Client: My target is a cupin domain-containing protein from Pseudomonadota, possibly just one domain of it: MALQHAQSGEIIRPLSAEPQAELRSQALVSTPSLEIMRLVLKAGHVVPSHAVAGPITIHCLQGVIEVQAEGRWQRLHNNELMYLAENAEHALQVIADTVTLVTIQRLPRGF

My starting nanobody is: QVQLQESGGGLVQAGGSLTLSCAVSGLISSNAIMGWFRQAPGKEREFVAAIRWSSGRTYYTDSVKGRFTISRDNAKNTVFLQMNSLKPEDTAVYYCAATKGGSGSSFIFGVGDYYWGQGTQVTVSS

Here is the predicted structure of the unmutated complex.
């Protein structure tokens, strides 16, 4: 029985799938204080504007994703990362098929 | 054990309205996110609307903004989806969901573990 989430000290390989499995969106780490999600999204996918209580990073590993924050859209290309402060409103638009990591520091009253 | 039971689905003509309800039995966290997903035949399940239980803050997918309203009744532990100006492309099975854990972002992306209802069919005829 394989674990869905990495345990402390385990290596995560976000761009690799297990043999005979498709790369897909999933939570890679989920603890009371930290969440890391891998997103596998196709071009044209849109995520509506929202905010989370804790700070986040959006790290494009492959592809192109646009992030709306601070009143403007900005593109993230391969291996580019954006930091967003707690409660910052943001939206996402996928420009080219992407594998993107989102890391969230969870706060007690977060959305 | 937390259980979700949807009701209110049915057949309606385009331009019509329906209200979906999701009754929650059991205890959920005040910080839970609850909401609705839908799945049309041959398509992946997609996010529709969410509400954070503690604040009442809401989020909607773009295709339903201005037409659908999610709300809650704290006293009855019930979440509602008011669907107005329905279109044939809104035809789907609608599922209520609540977080077991994770963030609101994970809910919007449909990533993580949730309690799920059994679904209720909404069919919009032209």
């Amino acid at each position: 029985m394989a674990l869905q989430h990495a345990q402390s000290g385990e290596i995560i390989r976000p761009l690799s799938a297990e043999p005979q499995a498709e790369l897909r969106s999933q939570a890679l780490v989920s603890t009371p204080s930290l969440e890391i999600m891998r997103l596998v999204l196709k071009a044209g996918h849109v995520v509506p504007s929202h905010a989370v209580a804790g700070p986040i990073t959006i790290h494009c590993l492959q592809g192109v994703i646009e992030v709306q924050a601070e009143g403007r859209w900005q593109r993230l290309h391969n291996n580019e990362l954006m930091y967003l402060a707690e409660n910052a409103e943001h939206a996402l638009q996928v420009i080219a098929d992407t594998v993107t990591l989102v890391t969230i520091q969870r706060l007690p009253r977060g959305f | 054990q937390v259980q979700l039971q949807e009701s209110g689905g049915g057949l309606v003509q385009a331009g019509g309205s329906l209200t979906l309800s999701c009754a929650v039995s059991g205890l959920i966290s005040s910080n839970a996110i609850m909401g609705w997903f839908r799945q049309a035949p041959g398509k992946e399940r997609e996010f529709v609307a969410a509400i954070r239980w503690s604040s009442g803050r809401t989020y909607y997918t773009d295709s339903v903004k201005g037409r659908f309203t999610i709300s809650r009744d704290n006293a009855k532990n019930t979440v509602f989806l008011q669907m107005n100006s329905l279109k044939p492309e809104d035809t789907a099975v609608y599922y209520c969901a609540a977080t077991k854990g994770g963030s609101g972002s994970s809910f919007i992306f449909g990533v993580g573990d949730y309690y799920w209802g059994q679904g209720t069919q909404v069919t919009v005829s032209s």

How does it sit on the target?

Consultant: Structures and outcomes alike are computed here, so each verdict rests on a predicted interface, not a measurement. Numbering runs sequentially along each chain, with no antibody scheme.

CDR3 makes most of the contacts. Binder F109 rests against a hydrophobic patch of target M37, L39, V47 and L92, while binder V111 covers target S25, Q26, A27 and M37. Binder S103 and S106 hydrogen-bond to target E35, and binder G102 makes a backbone hydrogen bond to target R106. Target H50 is met by binder S105, I108 and, from CDR2, Y59. Also in CDR2, R57 forms a salt bridge with target E89, and R52 leans on target F111.

Client: What happens with N31T and I33T in CDR1, plus R52V in CDR2?

Consultant: This candidate comes out behind the start in the prediction. Binder N31 and I33 have no steady contact to lose, but valine is much shorter than the arginine that reaches target F111. The candidate cannot be placed reliably, so its new contacts are unknown, and no single substitution can be blamed.

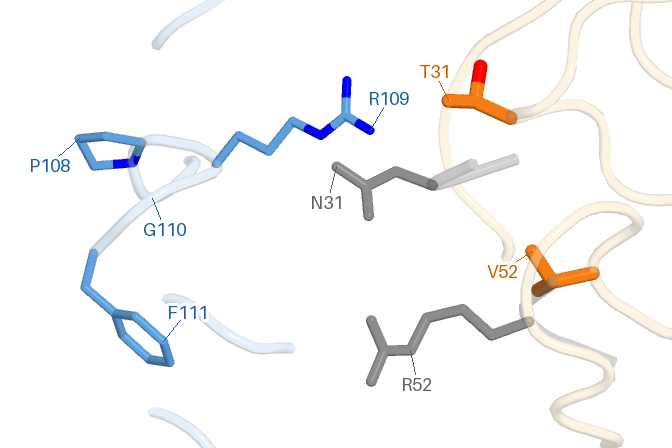
R52V and N31T near target P108, R109 and F111, with old side chains gray, new ones orange and target residues blue. These views use one predicted model apiece and draw its polar contacts as dashes; the text counts only contacts that most of the models share.

Client: And G104Q in CDR3?

Consultant: It is a poorer predicted binder than the start. The glycine has no regular partner on the target, and with glutamine no dependable pose emerges. A long polar side chain may be unsuitable here, but no contact shows why.

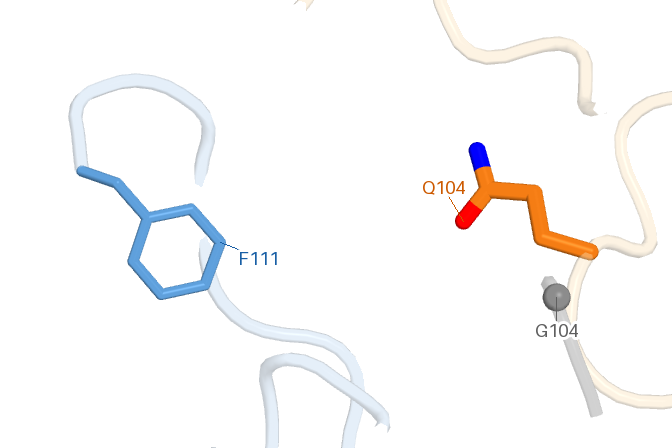
G104Q, shown with target F111.

Client: Suppose I combine I33L, Y59R and S106L, one in each CDR.

Consultant: The prediction puts that behind the start. Its placement is uncertain, but it removes the aromatic ring lying against target H50 and a serine that hydrogen-bonds to target E35. Either loss could matter, as could the change at binder position 33.

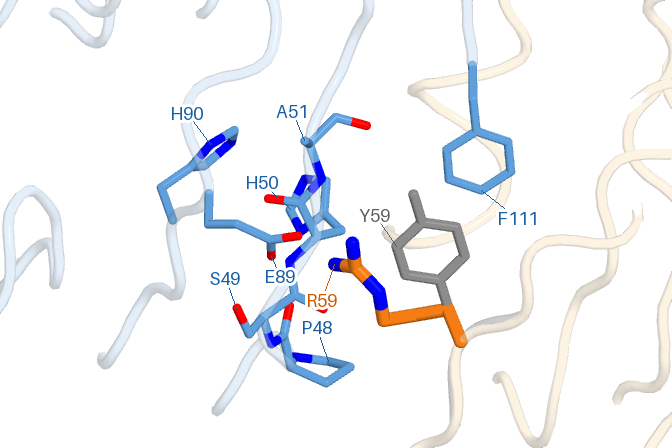
Y59R laid onto the earlier design's pose, near target P48, H50 and E89.

Client: How does G102V in CDR3 fare?

Consultant: It makes a poorer predicted binder. The glycine has a backbone hydrogen bond to target R106, whereas the valine candidate has no trustworthy pose. Glycine allows backbone angles that a branched residue resists, so the loop may need that freedom.

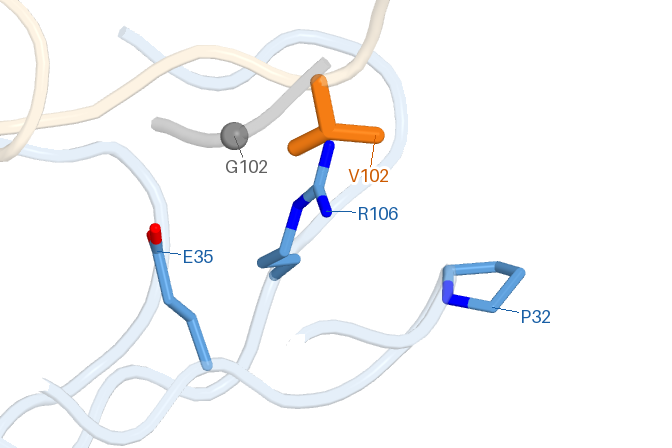
G102V overlaid on the earlier pose, with target P32, E35 and R106.

Client: What about I108L, further along that loop?

Consultant: That comes out behind in the prediction. The isoleucine sits against target H50, and where the leucine would sit is unresolved. The two are equal in size and similarly hydrophobic, which suggests that the position of the branch matters.

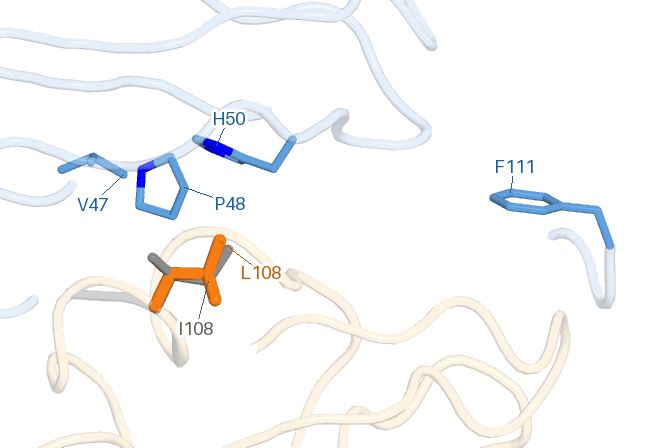
I108L beside target V47, P48 and H50.

Client: What does G102R do?

Consultant: It gives a poorer predicted binder than the start. With no reliable pose, the fate of the backbone bond to target R106 is unknown. Repulsion between the arginines is conceivable, but neutral valine also falls behind, so losing glycine is the simpler explanation.

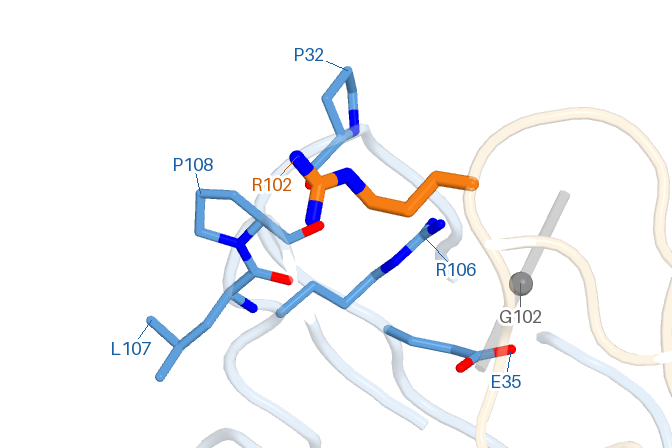
G102R placed on the earlier pose, near target E35, R106 and P108.

Client: And N31Y in CDR1?

Consultant: In the prediction, this candidate comes out behind. The asparagine makes no lasting contact, and the larger, aromatic tyrosine leaves the complex poorly defined. The contacts don't explain the result.

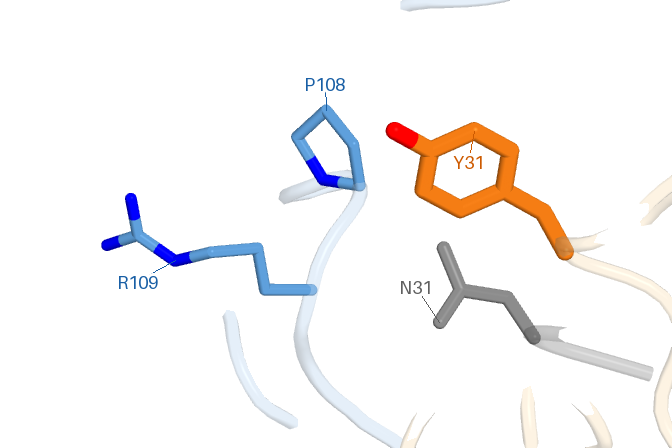
N31Y with target P108 and R109.

Client: How about G102H?

Consultant: It is also a poorer predicted binder. The starting backbone bond to target R106 cannot be followed into this candidate, whose position is uncertain. Branched, charged and ring-shaped replacements all trail glycine, pointing to a need for flexibility or small size.

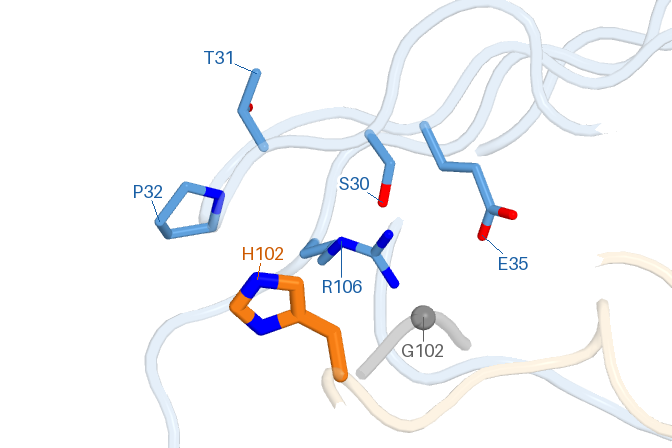
G102H among target S30, P32, E35 and R106.

Client: What comes of S103D, next door?

Consultant: The candidate lands behind the start in the prediction. The serine hydrogen-bonds to target E35 through both backbone and side chain. There is no firm pose for the aspartate version, but setting a negative charge beside that glutamate would plausibly replace attraction with repulsion.

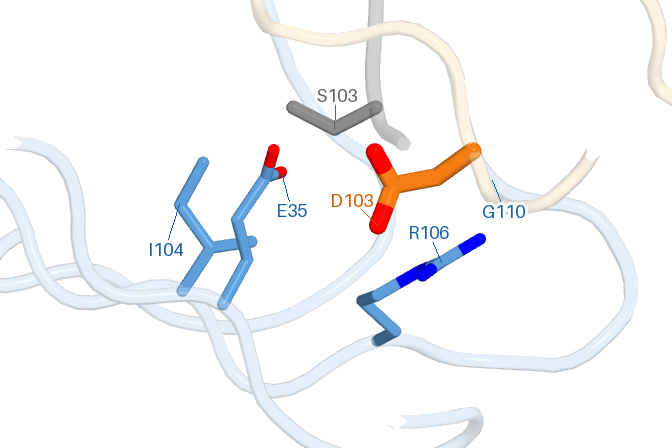
S103D superimposed on the earlier pose, with target E35, I104 and R106.

Client: And I33L by itself?

Consultant: Alone, it yields a poorer predicted binder. The isoleucine has no steady target contact and the candidate has no clear placement, so the cause is hidden. It does show that the earlier combination containing I33L cannot be blamed automatically on its other substitutions.

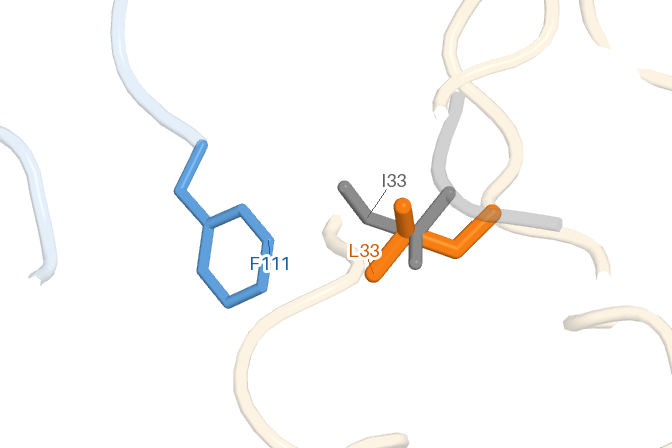
I33L, shown with target F111.

Client: What about G104I in CDR3?

Consultant: This one comes out ahead in the prediction and becomes the best design so far. Where glycine has no steady contact, isoleucine lies against target H50. Since glutamine here falls behind, simply adding bulk seems insufficient, and a nonpolar surface against the histidine ring is the likelier benefit. G104I is carried forward.

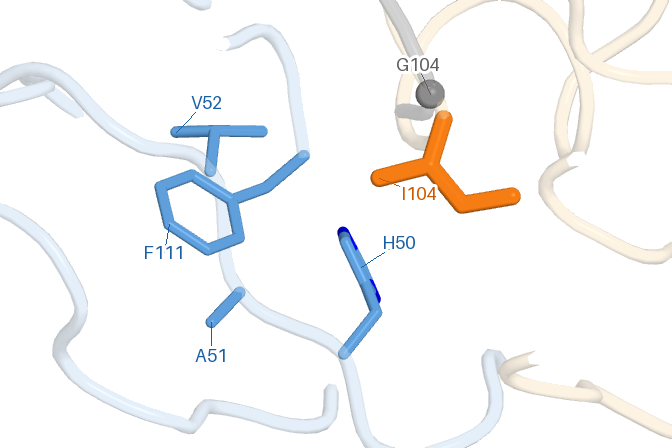
G104I beside target H50, A51 and V52.

Client: On that design, what if I add R52N in CDR2 with G101W and G112W in CDR3?

Consultant: You get a far poorer predicted binder. In the best design so far, binder R52 and G101 have no steady partners, and G112 only grazes target L3 and A27. The candidate cannot be positioned with confidence. Tryptophans in place of glycines could crowd or reshape CDR3, but the three effects cannot be separated.

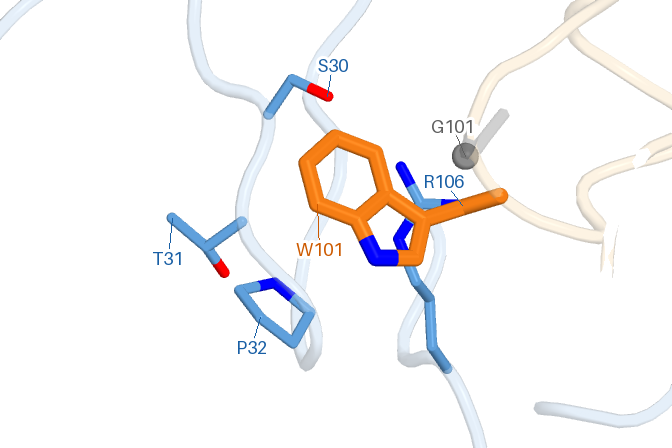
G101W near target S30, T31, P32 and R106.

Client: How does F109L in CDR3 compare?

Consultant: It comes out about level in the prediction, so it isn't kept. Leucine touches target M37, L39 and V47, just as phenylalanine does in the best design so far. This patch appears to need a hydrophobic partner without requiring an aromatic ring.

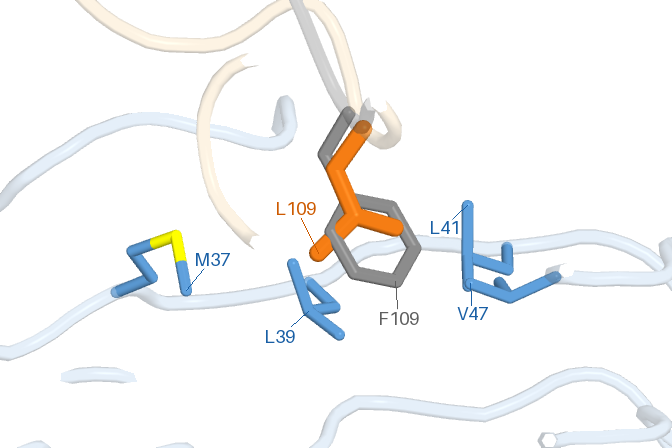
F109L with target M37, L39, L41 and V47.

Client: And Y114D, toward the end of CDR3?

Consultant: That is a far better predicted binder, and Y114D joins G104I in the best design so far. Neither the tyrosine nor the aspartate steadily touches the target. Elsewhere, binder R57 gains a hydrogen bond to the backbone of target S49, while binder I108 loses contact with target P48. An indirect effect through loop shape or charge is possible, but the contacts don't account for so large a gain.

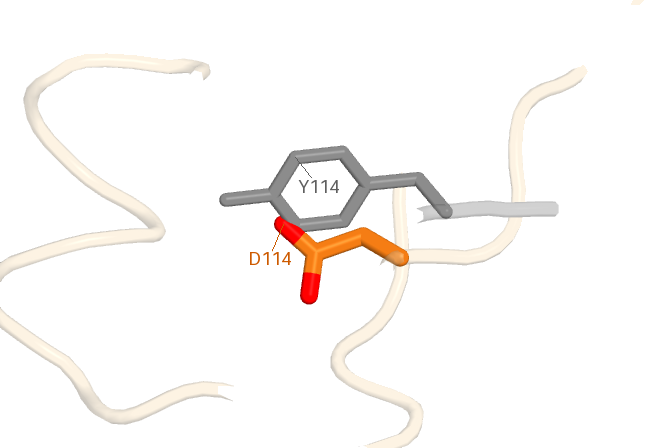
Y114D, with no target residue close enough to be drawn.

Client: What about S103F, I104L and F109L together in CDR3?

Consultant: They put the candidate far behind in the prediction, and no credible pose remains. Beforehand, binder S103 hydrogen-bonds to target E35, binder I104 meets target H50, and binder F109 covers the hydrophobic patch. F109L alone is neutral on the earlier design, so suspicion falls on the lost serine hydroxyl or the altered branching at binder position 104, though neither is isolated.

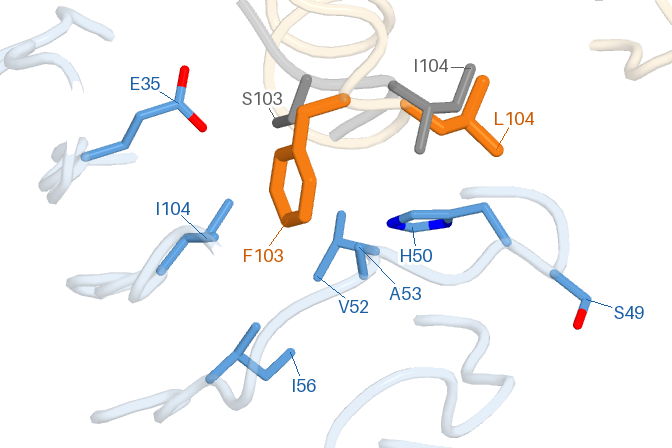
S103F and I104L laid onto the earlier pose, near target E35, H50 and V52.

Client: What does A32Y in CDR1 do?

Consultant: It is a poorer predicted binder than the best design so far. Neither residue engages the target consistently, but binder D62 loses a contact with target V46. The larger ring might shift how the nanobody sits, although the contacts offer little explanation.

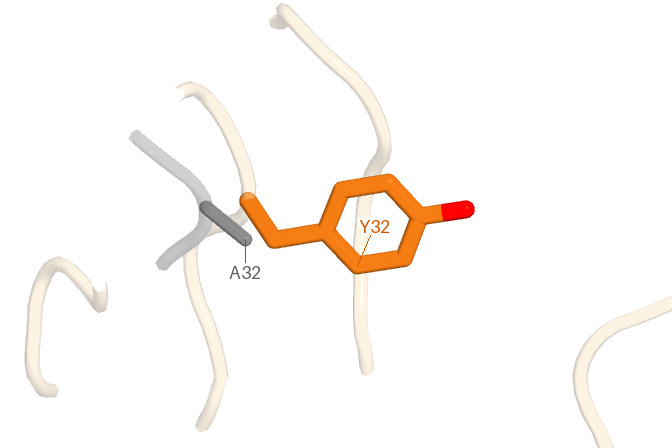
A32Y, with no target residue near enough to show.

Client: Suppose I combine I33Y, R52D and F109L, across the three CDRs.

Consultant: That candidate comes out ahead in the prediction, and all three substitutions enter the best design so far. Binder positions 33 and 52, without steady contacts just beforehand, now converge on target R109: the tyrosine lies against it and the aspartate forms a salt bridge. That arginine also gains a backbone hydrogen bond with binder N31 and a hydrogen bond with binder S54. An aromatic ring and a negative charge suit its flat, positive end.

Binder L109 keeps target M37 and L39 but gives up the phenylalanine's contacts with target L41, V47 and L92. Binder I108 regains target P48, and binder D62 loses target V46. The new site around the arginine is a plausible source of the gain, but no one substitution can take the credit.

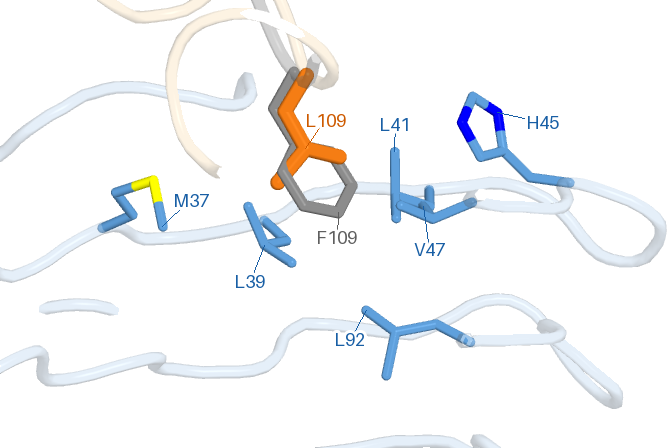
F109L among target M37, L39, L41, V47 and L92.

Client: From there, how does S105D in CDR3 fare?

Consultant: It falls far behind in the prediction. The serine only brushes target M37, H50, V52 and I104. Aspartate hydrogen-bonds to target H50 and H90 and presses against target H50 and I104, while binder Y33 gains a hydrogen bond to target R109. More contacts need not mean a better design: stripping water from a charged group in a partly hydrophobic site may cost more than the new bonds repay.

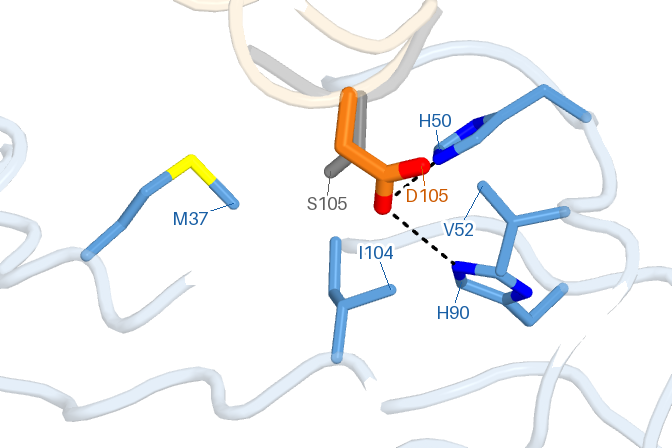
S105D with target M37, H50, V52, H90 and I104.

Client: And G102L in the same loop?

Consultant: It is a far poorer predicted binder than the best design so far. The glycine now makes only glancing contact with target E35 and R106, while leucine rests against that arginine. As with the other replacements here, the loop probably needs glycine's flexibility or small size more than an added contact.

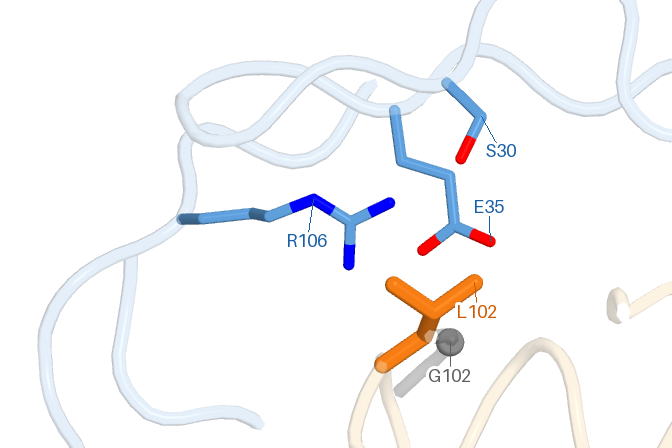
G102L near target S30, E35 and R106.

Client: Which design is best overall?

Consultant: The one carrying I33Y, R52D, G104I, F109L and Y114D: QVQLQESGGGLVQAGGSLTLSCAVSGLISSNAYMGWFRQAPGKEREFVAAIDWSSGRTYYTDSVKGRFTISRDNAKNTVFLQMNSLKPEDTAVYYCAATKGGSISSFILGVGDDYWGQGTQVTVSS

It is a far better predicted binder than the start, and its interface is modelled with confidence.

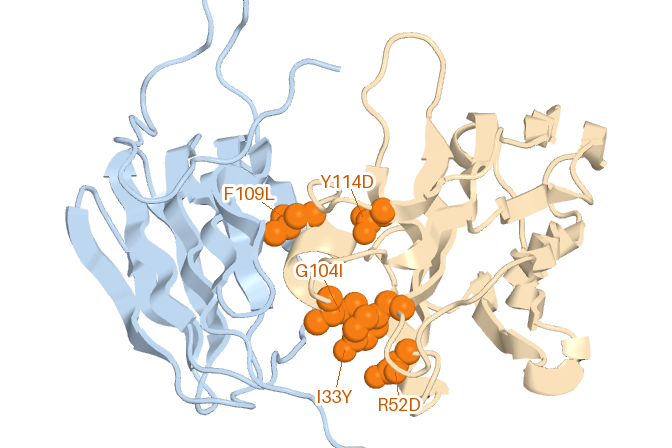
The whole final complex, with the target pale blue, the binder pale orange and the side chains that differ from the start as orange spheres.

Client: So what does this target want from a binder?

Consultant: The predictions favor hydrophobic CDR3 side chains on the target's strands, with binder L109 on target M37 and L39, and binder V111 on target S25, Q26 and M37. Phenylalanine serves about as well as that leucine where they are compared alone. Around target H50, they favor the ring of binder Y59 and isoleucines at binder positions 104 and 108.

The target's charged residues each get a complementary partner. Target E35 takes hydrogen bonds from binder S103 and S106, target E89 pairs with binder R57, and target R106 has a backbone hydrogen bond with binder G101. Target R109 is held by aromatic Y33 and acidic D52 on the binder, supported by N31 and S54. Away from direct contact, aspartate is strongly favored over tyrosine at binder position 114, for reasons that remain unclear.

On the binder, the predictions argue against replacing G102, putting aspartate at 103 or 105, glutamine at 104 or tyrosine at 31 or 32, and swapping isoleucine for leucine at 33 or 108. They favor a CDR3 that keeps its small residues at 102, 103 and 105 and places its hydrophobic bulk against target H50 and the patch around target M37.